# Reading a nanobody interface on HypC/HupF

An arginine sits in a short loop, between a histidine and a glycine, on the hydrogenase assembly chaperone HypC/HupF from Pseudomonadota. This protein is our target, and the binder is a 123-residue nanobody with three variable loops, CDR1 to CDR3. Every structure and outcome here is computed, not measured in an assay.

Target sequence: MCLAVPMQVLEVNGLIARCSALGELRDLNLVLLMHEDIRPGDHLVAHRGQALRRVSAQEAAESLALFEQMLVAPATALEQP

Starting binder: QVQLVETGGGLVQAGGSLRLSCAASGSISSIDSMGWFRQAPGKEREFVATIFWDDGSTYYADSVKGRFTISRDNGKNMVYLQMHSLKPEDTAIYYCAAFEGDRSRGGSWIAYWGQGTQVTVSS

The predicted pose of the binder on its target:
Amino acid sequence: MCLAVPMQVLEVNGLIARCSALGELRDLNLVLLMHEDIRPGDHLVAHRGQALRRVSAQEAAESLALFEQMLVAPATALEQP
Amino acid sequence: QVQLVETGGGLVQAGGSLRLSCAASGSISSIDSMGWFRQAPGKEREFVATIFWDDGSTYYADSVKGRFTISRDNGKNMVYLQMHSLKPEDTAIYYCAAFEGDRSRGGSWIAYWGQGTQVTVSS
């Protein structure tokens, strides 16, 4: 299964953004967003290495939280109230 | 290498329609997506629409949503931009673009650009 997670921009060099997600560094092509002022700290969603849109920090956090819940086994049931 | 040739540009009155075509040739088996960009005089080139080869998904700039449709020829090297309800603000040189990436690994991108076709929308 291919899950799309938001990626945070660490640096921008021309139309290439060096981004971080889930402990991995990955370069994104910014050509679809060339009219926008993409800056370090921005959050992007991508398809096949192309950034498609900027998302808010709140949307990015919500998406990551949902993604992490999907990856966590039911081990949270091991923590008794 | 990939070569792109645009056709279909021209002069049209506001409210009119045009259909742009882009033919890709060369080493096209590695293309992940194709799309359209435009550049009006004195402005930066901006994204218009893209279509991904793997699943046919499409994405549009907000300024053209509902008026423009990108499509492709299945299994072929053609991409189309059907434009309706054209406005003077749509006047620009329209460029076809193709993007190549590494499908098996994260990687660098190669962008190919056509020569452009002029679209002029008169009021």

Numbering runs sequentially along each chain, without an antibody numbering scheme. All mutations are in the binder, and each variant is built on and compared with the current lead, the best design so far. The starting binder is the first lead, although it cannot be placed reliably on the target.

## Variant 1

If the binder carries p.Phe52Ile in CDR2 and p.Phe99Thr in CDR3, does its predicted binding get stronger?

Result: No, it weakens. Two aromatic rings give way to smaller, branched side chains. Neither design docks convincingly, so no contact explains the drop, and the mutations cannot be judged separately.

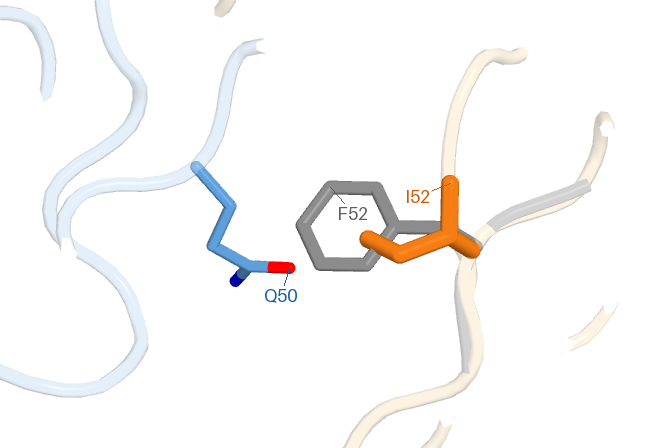
The p.Phe52Ile site near target Gln50, with the old binder laid onto the new pose; close-ups show old side chains in gray, new ones in orange and target residues in blue. The close-ups each come from a single predicted structure, whose polar contacts are dashed; some don't hold up in repeat predictions, and the text doesn't count them.

## Variant 2

How would you describe the impact of p.Trp109Tyr, in CDR3, on predicted binding?

Result: Negative, most likely. Tyrosine keeps an aromatic ring but offers less surface than tryptophan. The binder's placement stays uncertain, so any link to lost packing is tentative.

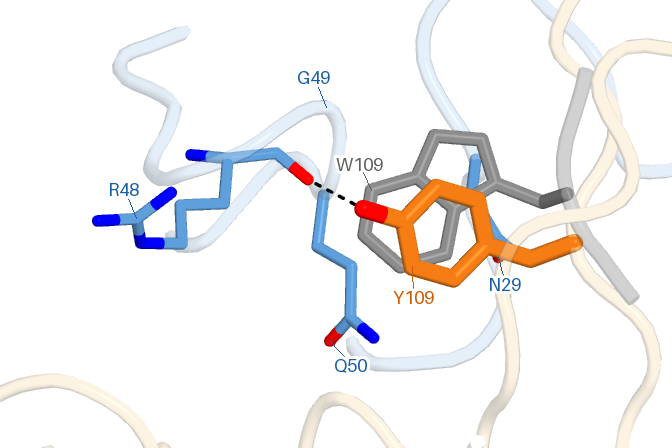
The p.Trp109Tyr site with target Asn29, Arg48, Gly49 and Gln50.

## Variant 3

Is p.Trp109Ser a gain, a loss or neutral for modelled binding?

Result: A loss. Small, polar serine removes the ring altogether. There is still no dependable pose, but two failed replacements suggest that tryptophan is useful here.

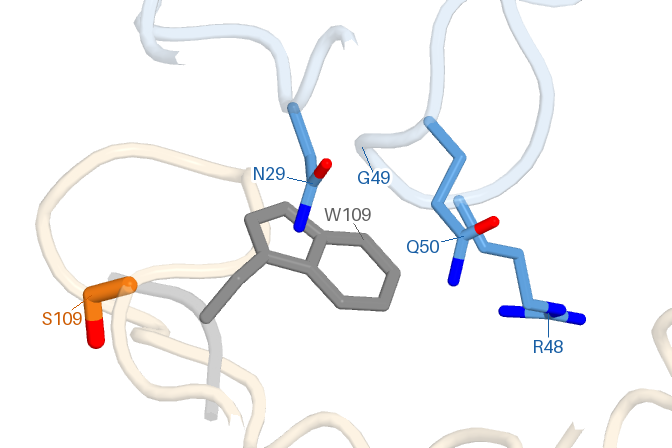
The p.Trp109Ser site with target Asn29, Arg48, Gly49 and Gln50.

## Variant 4

How does p.Phe99Asn change predicted affinity for the target?

Result: It probably lowers it. A polar amide replaces a hydrophobic ring in CDR3. Lost nonpolar surface may matter, though the docking is too uncertain to show where.

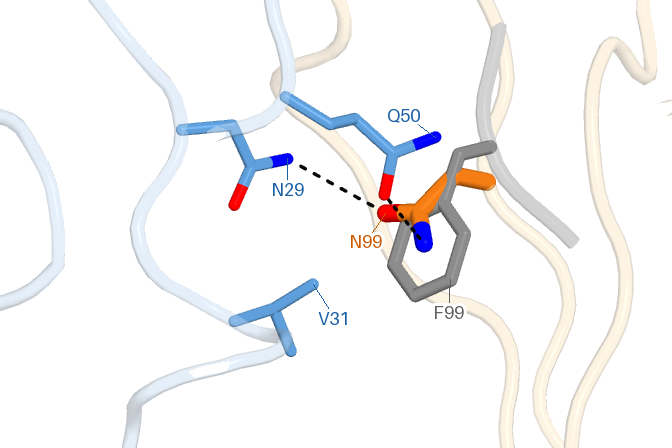
The p.Phe99Asn site with target Asn29, Val31 and Gln50.

## Variant 5

Would p.Phe99Ser together with p.Trp109Asn make the binder better?

Result: Probably not; its predicted binding looks worse. CDR3 trades two aromatics for small polar residues and still finds no settled position. The drop agrees with the single mutations at these sites, without revealing each one's share.

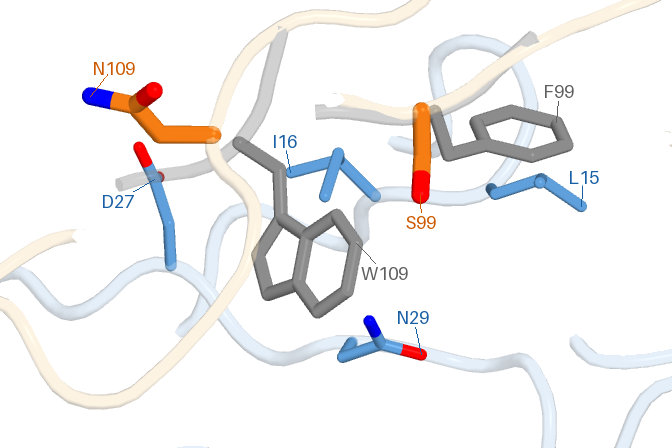
The p.Trp109Asn and p.Phe99Ser sites with target Leu15, Ile16, Asp27 and Asn29, the old binder laid onto the new pose.

## Variant 6

For predicted binding, is p.Phe99Glu with p.Gly106Leu an upgrade or a downgrade?

Result: A downgrade. CDR3 gains a negative charge and loses a flexible glycine. Either could be costly, and no trustworthy pose is available to explain the result.

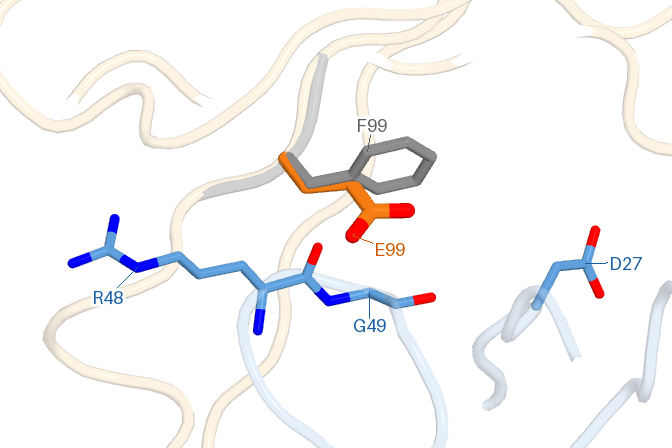
The p.Phe99Glu site with target Asp27, Arg48 and Gly49.

## Variant 7

If the binder carries p.Asp32Asn in CDR1, does its modelled binding get stronger?

Result: Yes, much stronger. The previously unplaced binder now docks with confidence, and its Asn32 hydrogen-bonds to target Gln50 and the backbone of target Arg48. Asparagine resembles aspartate in size, but it is neutral and can donate hydrogen bonds as well as accept them, which plausibly suits these partners. This variant becomes the current lead.

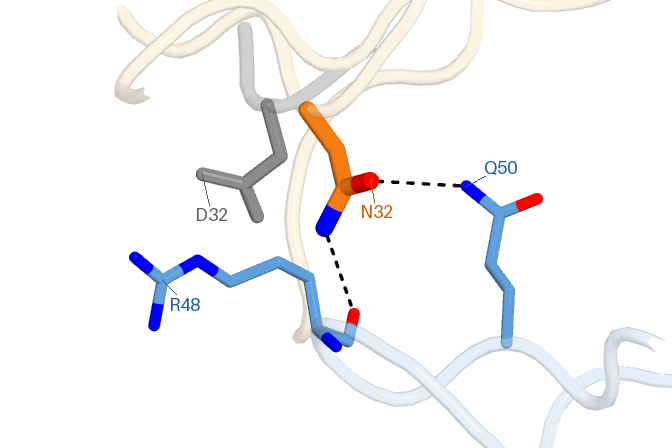
The p.Asp32Asn site with target Arg48 and Gln50.

## Variant 8

What impact does p.Ser108Gln, in CDR3, have on predicted binding?

Result: Negligible, most likely. Neither serine nor the longer glutamine keeps a consistent contact with the target, so the swap has little to act on. The current lead stays.

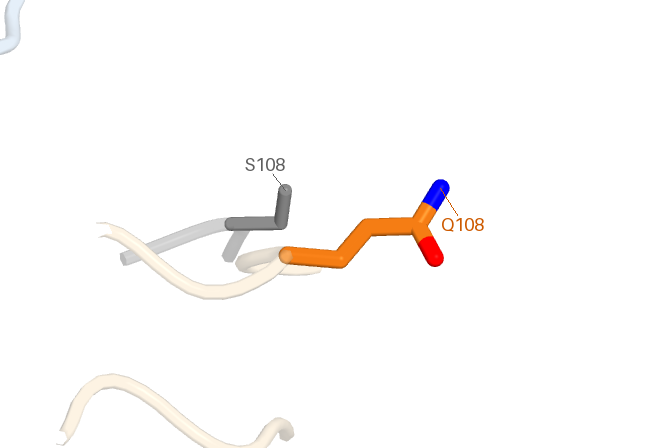
The p.Ser108Gln site, with no target residue close enough to draw.

## Variant 9

Is p.Ser108Gln combined with p.Ala111Tyr a gain, a loss or neutral for computed binding?

Result: A gain. Binder Gln108 again stays clear of the target. Further along CDR3, Ala111 has no lasting contact, whereas Tyr111 rests against target Val31 and hydrogen-bonds to target Gln50. Since p.Ser108Gln alone changes little, the tyrosine probably supplies the benefit, with a ring for the hydrophobic neighbor and a hydroxyl for the polar one. Both mutations enter the current lead.

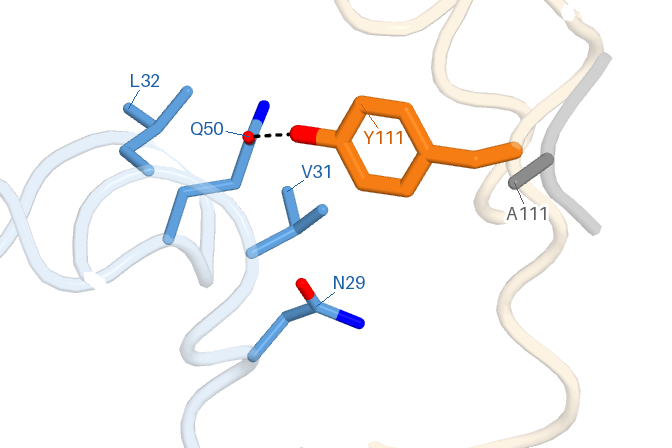
The p.Ala111Tyr site with target Asn29, Val31, Leu32 and Gln50.

## Variant 10

How does p.Ser33Gly, in CDR1, change predicted affinity?

Result: It probably lowers it sharply. Binder Ser33 hydrogen-bonds to target Gln50, and with glycine there the binder has no reliable placement. Losing the hydroxyl, and perhaps loosening the loop beside binder Asn32, could account for this.

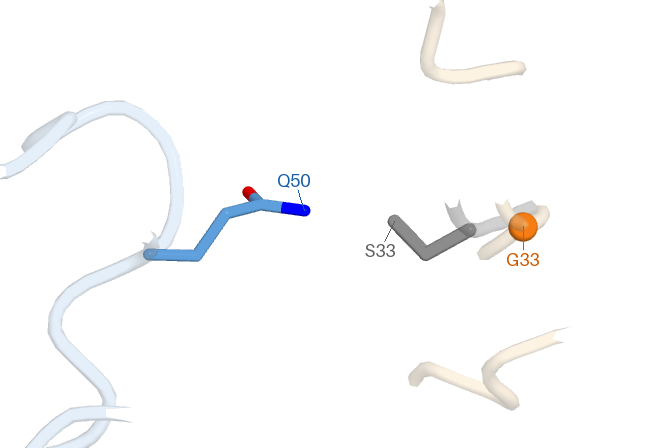
The p.Ser33Gly site with target Gln50.

## Variant 11

Would p.Phe52Val and p.Asp54Val, both in CDR2, make the binder better?

Result: Probably not; predicted binding looks far worse. In the current lead, Phe52 lies against target His47, Arg48 and Leu52, while Asp54 packs and forms a salt bridge with target Arg48. Valine offers neither a broad ring nor a charge, and the docking becomes uncertain. Either mutation, or both, may be responsible.

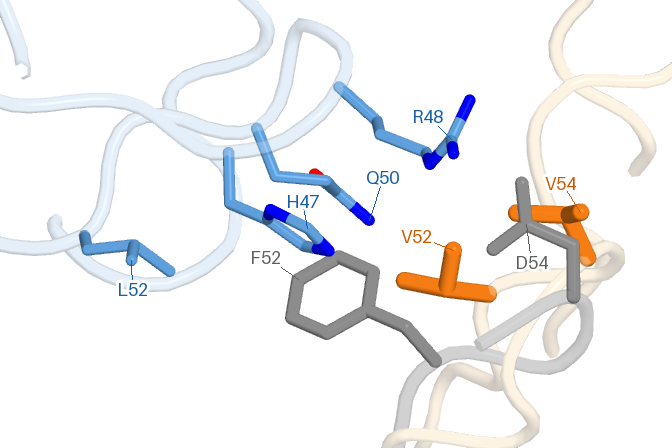
The p.Phe52Val and p.Asp54Val sites with target His47, Arg48, Gln50 and Leu52.

## Variant 12

Is p.Tyr59Arg, in CDR2, an upgrade or a downgrade for modelled binding?

Result: A large downgrade. Binder Tyr59 leans on target Leu52 and hydrogen-bonds to its backbone, while the arginine variant has no credible pose. A flexible, charged side chain is probably a poor cover for leucine, and it may be repelled by nearby target Arg53.

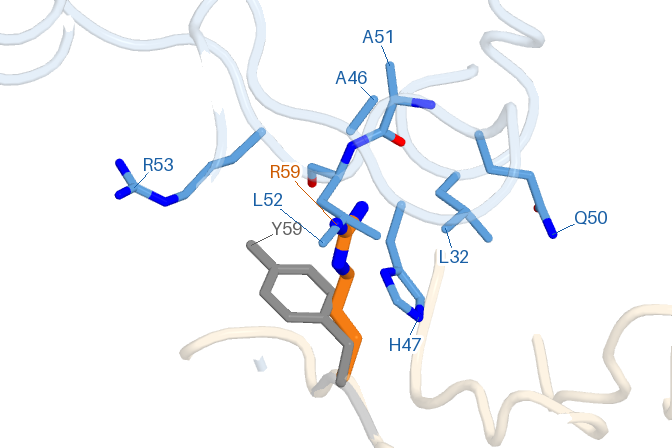
The p.Tyr59Arg variant laid onto the earlier design's pose, with target residues including Leu32, His47, Leu52 and Arg53.

## Variant 13

With p.Ser104Ala and p.Trp109Val in CDR3, is binding predicted to get stronger?

Result: No, it weakens greatly. Binder position 104 has no regular target contact before or after. Binder Trp109 spreads over target Ile16, Asp27, Leu28, Asn29 and Gly49, of which valine reaches only Ile16 and Asn29. The smaller footprint is a likely cause, consistent with the earlier tryptophan replacements, although the two mutations are not separated here.

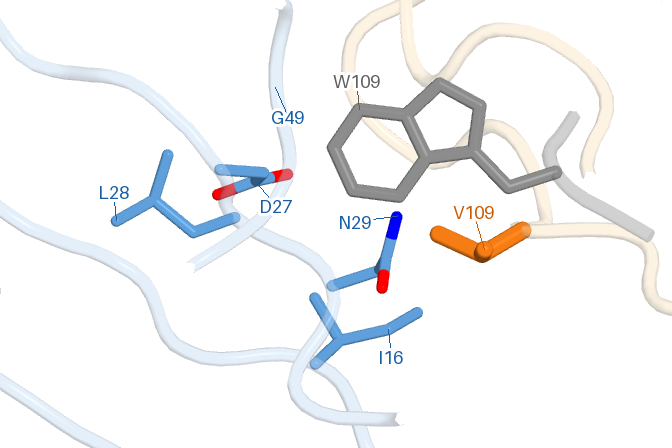
The p.Trp109Val site with target Ile16, Asp27, Leu28, Asn29 and Gly49.

## Variant 14

How would you describe the impact of p.Phe52Ile alone on predicted binding?

Result: Strongly negative, most likely. Isoleucine still meets target His47 and Arg48 but loses the ring's contact with target Leu52. Elsewhere, binder Asp55 loses its salt bridge to target Arg48, binder Ser57 its hydrogen bond to target His47, and binder Tyr111 its packing against target Val31. The flat ring seems to seat the wider interface in a way that branched side chains cannot.

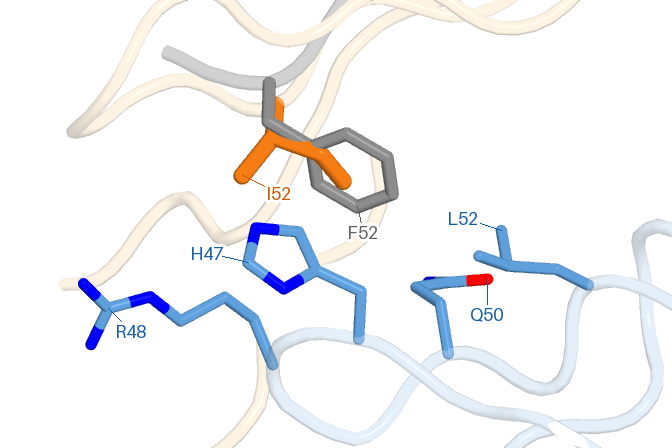
The p.Phe52Ile site with target His47, Arg48, Gln50 and Leu52.

## Variant 15

Is p.Asp55Tyr in CDR2, paired with p.Phe99Gln, a gain, a loss or neutral for predicted binding?

Result: A large loss. Binder Asp55 hydrogen-bonds to target His47 and forms a salt bridge with target Arg48, whereas tyrosine holds no stable contact. Binder Phe99 packs against target Asn29 and Gln50; glutamine keeps only Gln50, adding a hydrogen bond to it.

Other hydrogen bonds shift too. Binder Asn32 loses one to target Gln50 and gains one to Arg48, and binder Asp54 replaces Ser57 as a partner of target His47. The new bonds apparently fail to compensate, though neither mutation can be singled out.

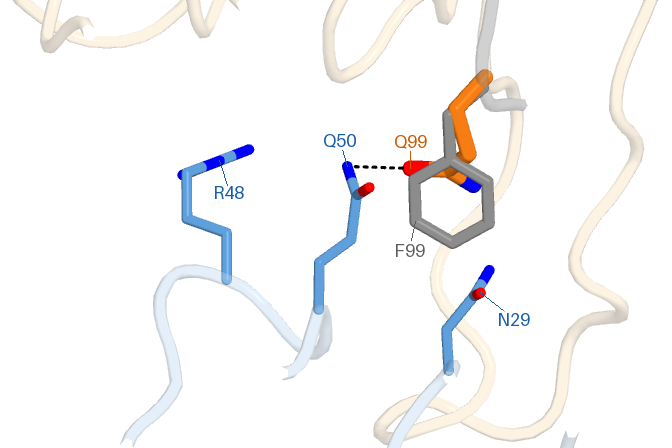
The p.Phe99Gln site with target Asn29, Arg48 and Gln50.

## Variant 16

How does p.Phe99His change computed affinity?

Result: It probably lowers it. Histidine keeps the packing against target Gln50 and hydrogen-bonds to both Gln50 and Asn29, but no longer packs against Asn29. Every replacement tried here is more polar than phenylalanine, and every such variant fares worse, suggesting that a hydrophobic ring is worth more than added hydrogen bonds.

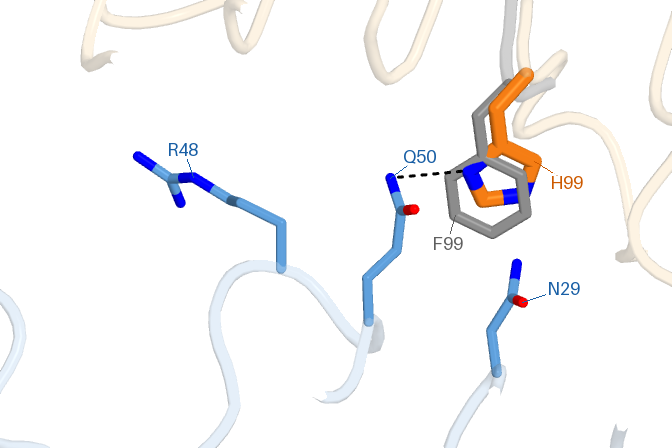
The p.Phe99His site with target Asn29, Arg48 and Gln50.

## Variant 17

Would p.Gly101Tyr, in CDR3, make the binder better?

Result: Probably, yes; predicted binding improves. Neither residue touches the target consistently, so direct contacts do not explain the gain. Replacing glycine may restrain the loop, but that is conjecture. This variant becomes the current lead.

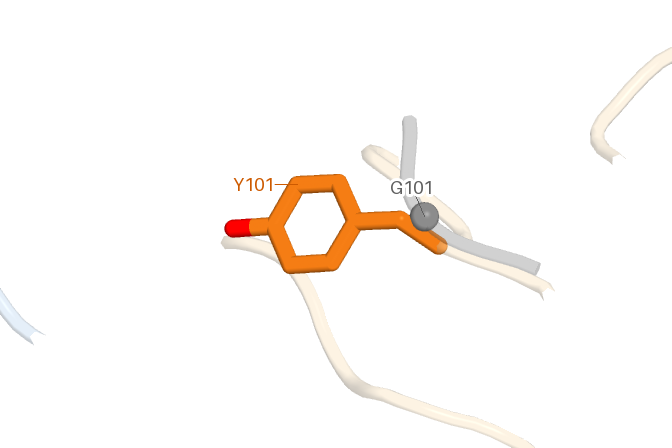
The p.Gly101Tyr site, with no target residue close enough to draw.

## Variant 18

For predicted binding, is p.Asp55Trp an upgrade or a downgrade?

Result: A steep downgrade. Bulky, neutral tryptophan displaces the aspartate that bonds to target His47 and Arg48, and the binder can no longer be placed with confidence. As the tyrosine variant also suggests, this position appears to need a compact acid.

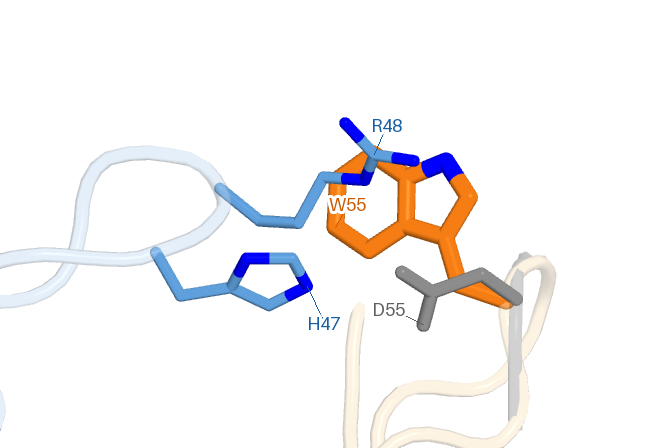
The p.Asp55Trp variant laid onto the earlier design's pose, with target His47 and Arg48.

## What this target wants

The best design overall is variant 17, carrying p.Asp32Asn, p.Gly101Tyr, p.Ser108Gln and p.Ala111Tyr. It has a confident modelled interface and far better predicted binding than the start.

Final binder: QVQLVETGGGLVQAGGSLRLSCAASGSISSINSMGWFRQAPGKEREFVATIFWDDGSTYYADSVKGRFTISRDNGKNMVYLQMHSLKPEDTAIYYCAAFEYDRSRGGQWIYYWGQGTQVTVSS

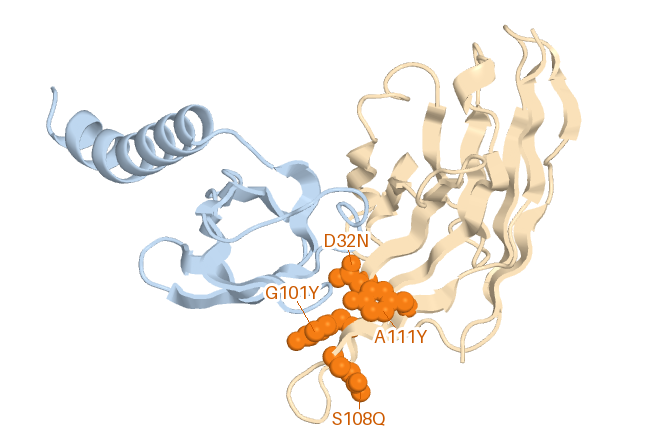
The whole final complex, with the target in pale blue, the binder in pale orange and side chains that differ from the start as orange spheres.

Around the target's His47, Arg48 and Gln50, the predictions favor compact polar side chains. Binder Asp54 and Asp55 pair with the arginine's charge, while Asp55 and Ser57 hydrogen-bond to the histidine. Neutral Asn32 bonds to the arginine's backbone and joins Ser33 in bonding to the glutamine.

Beside this network, they favor aromatic rings. Binder Phe52 covers target His47, Arg48, Gln50 and Leu52, and Tyr59 lies against Leu52 and Arg53. In the final model, binder Phe99 rests on target Val31 and Trp109 on Asn29, Gly49 and Gln50. Binder Tyr111 packs against Leu15, Asn29 and Val31, with its hydrogen bond now going to Asn29. Tyr101 is also favored, for no visible reason at the interface, while position 108 accepts serine or glutamine.

The binder's framework residues Phe37, Phe47 and Trp113, with Thr50 of CDR2, cover the hydrophobic patch of target Val31, Leu32 and Met34, and binder Glu46 meets target His35. These positions remain untested.

On the binder, the predictions argue against aspartate at 32, glycine at 33, bulky aromatics at 55, arginine at 59, smaller side chains at 52 or 109, and polar replacements at 99, even those that add hydrogen bonds.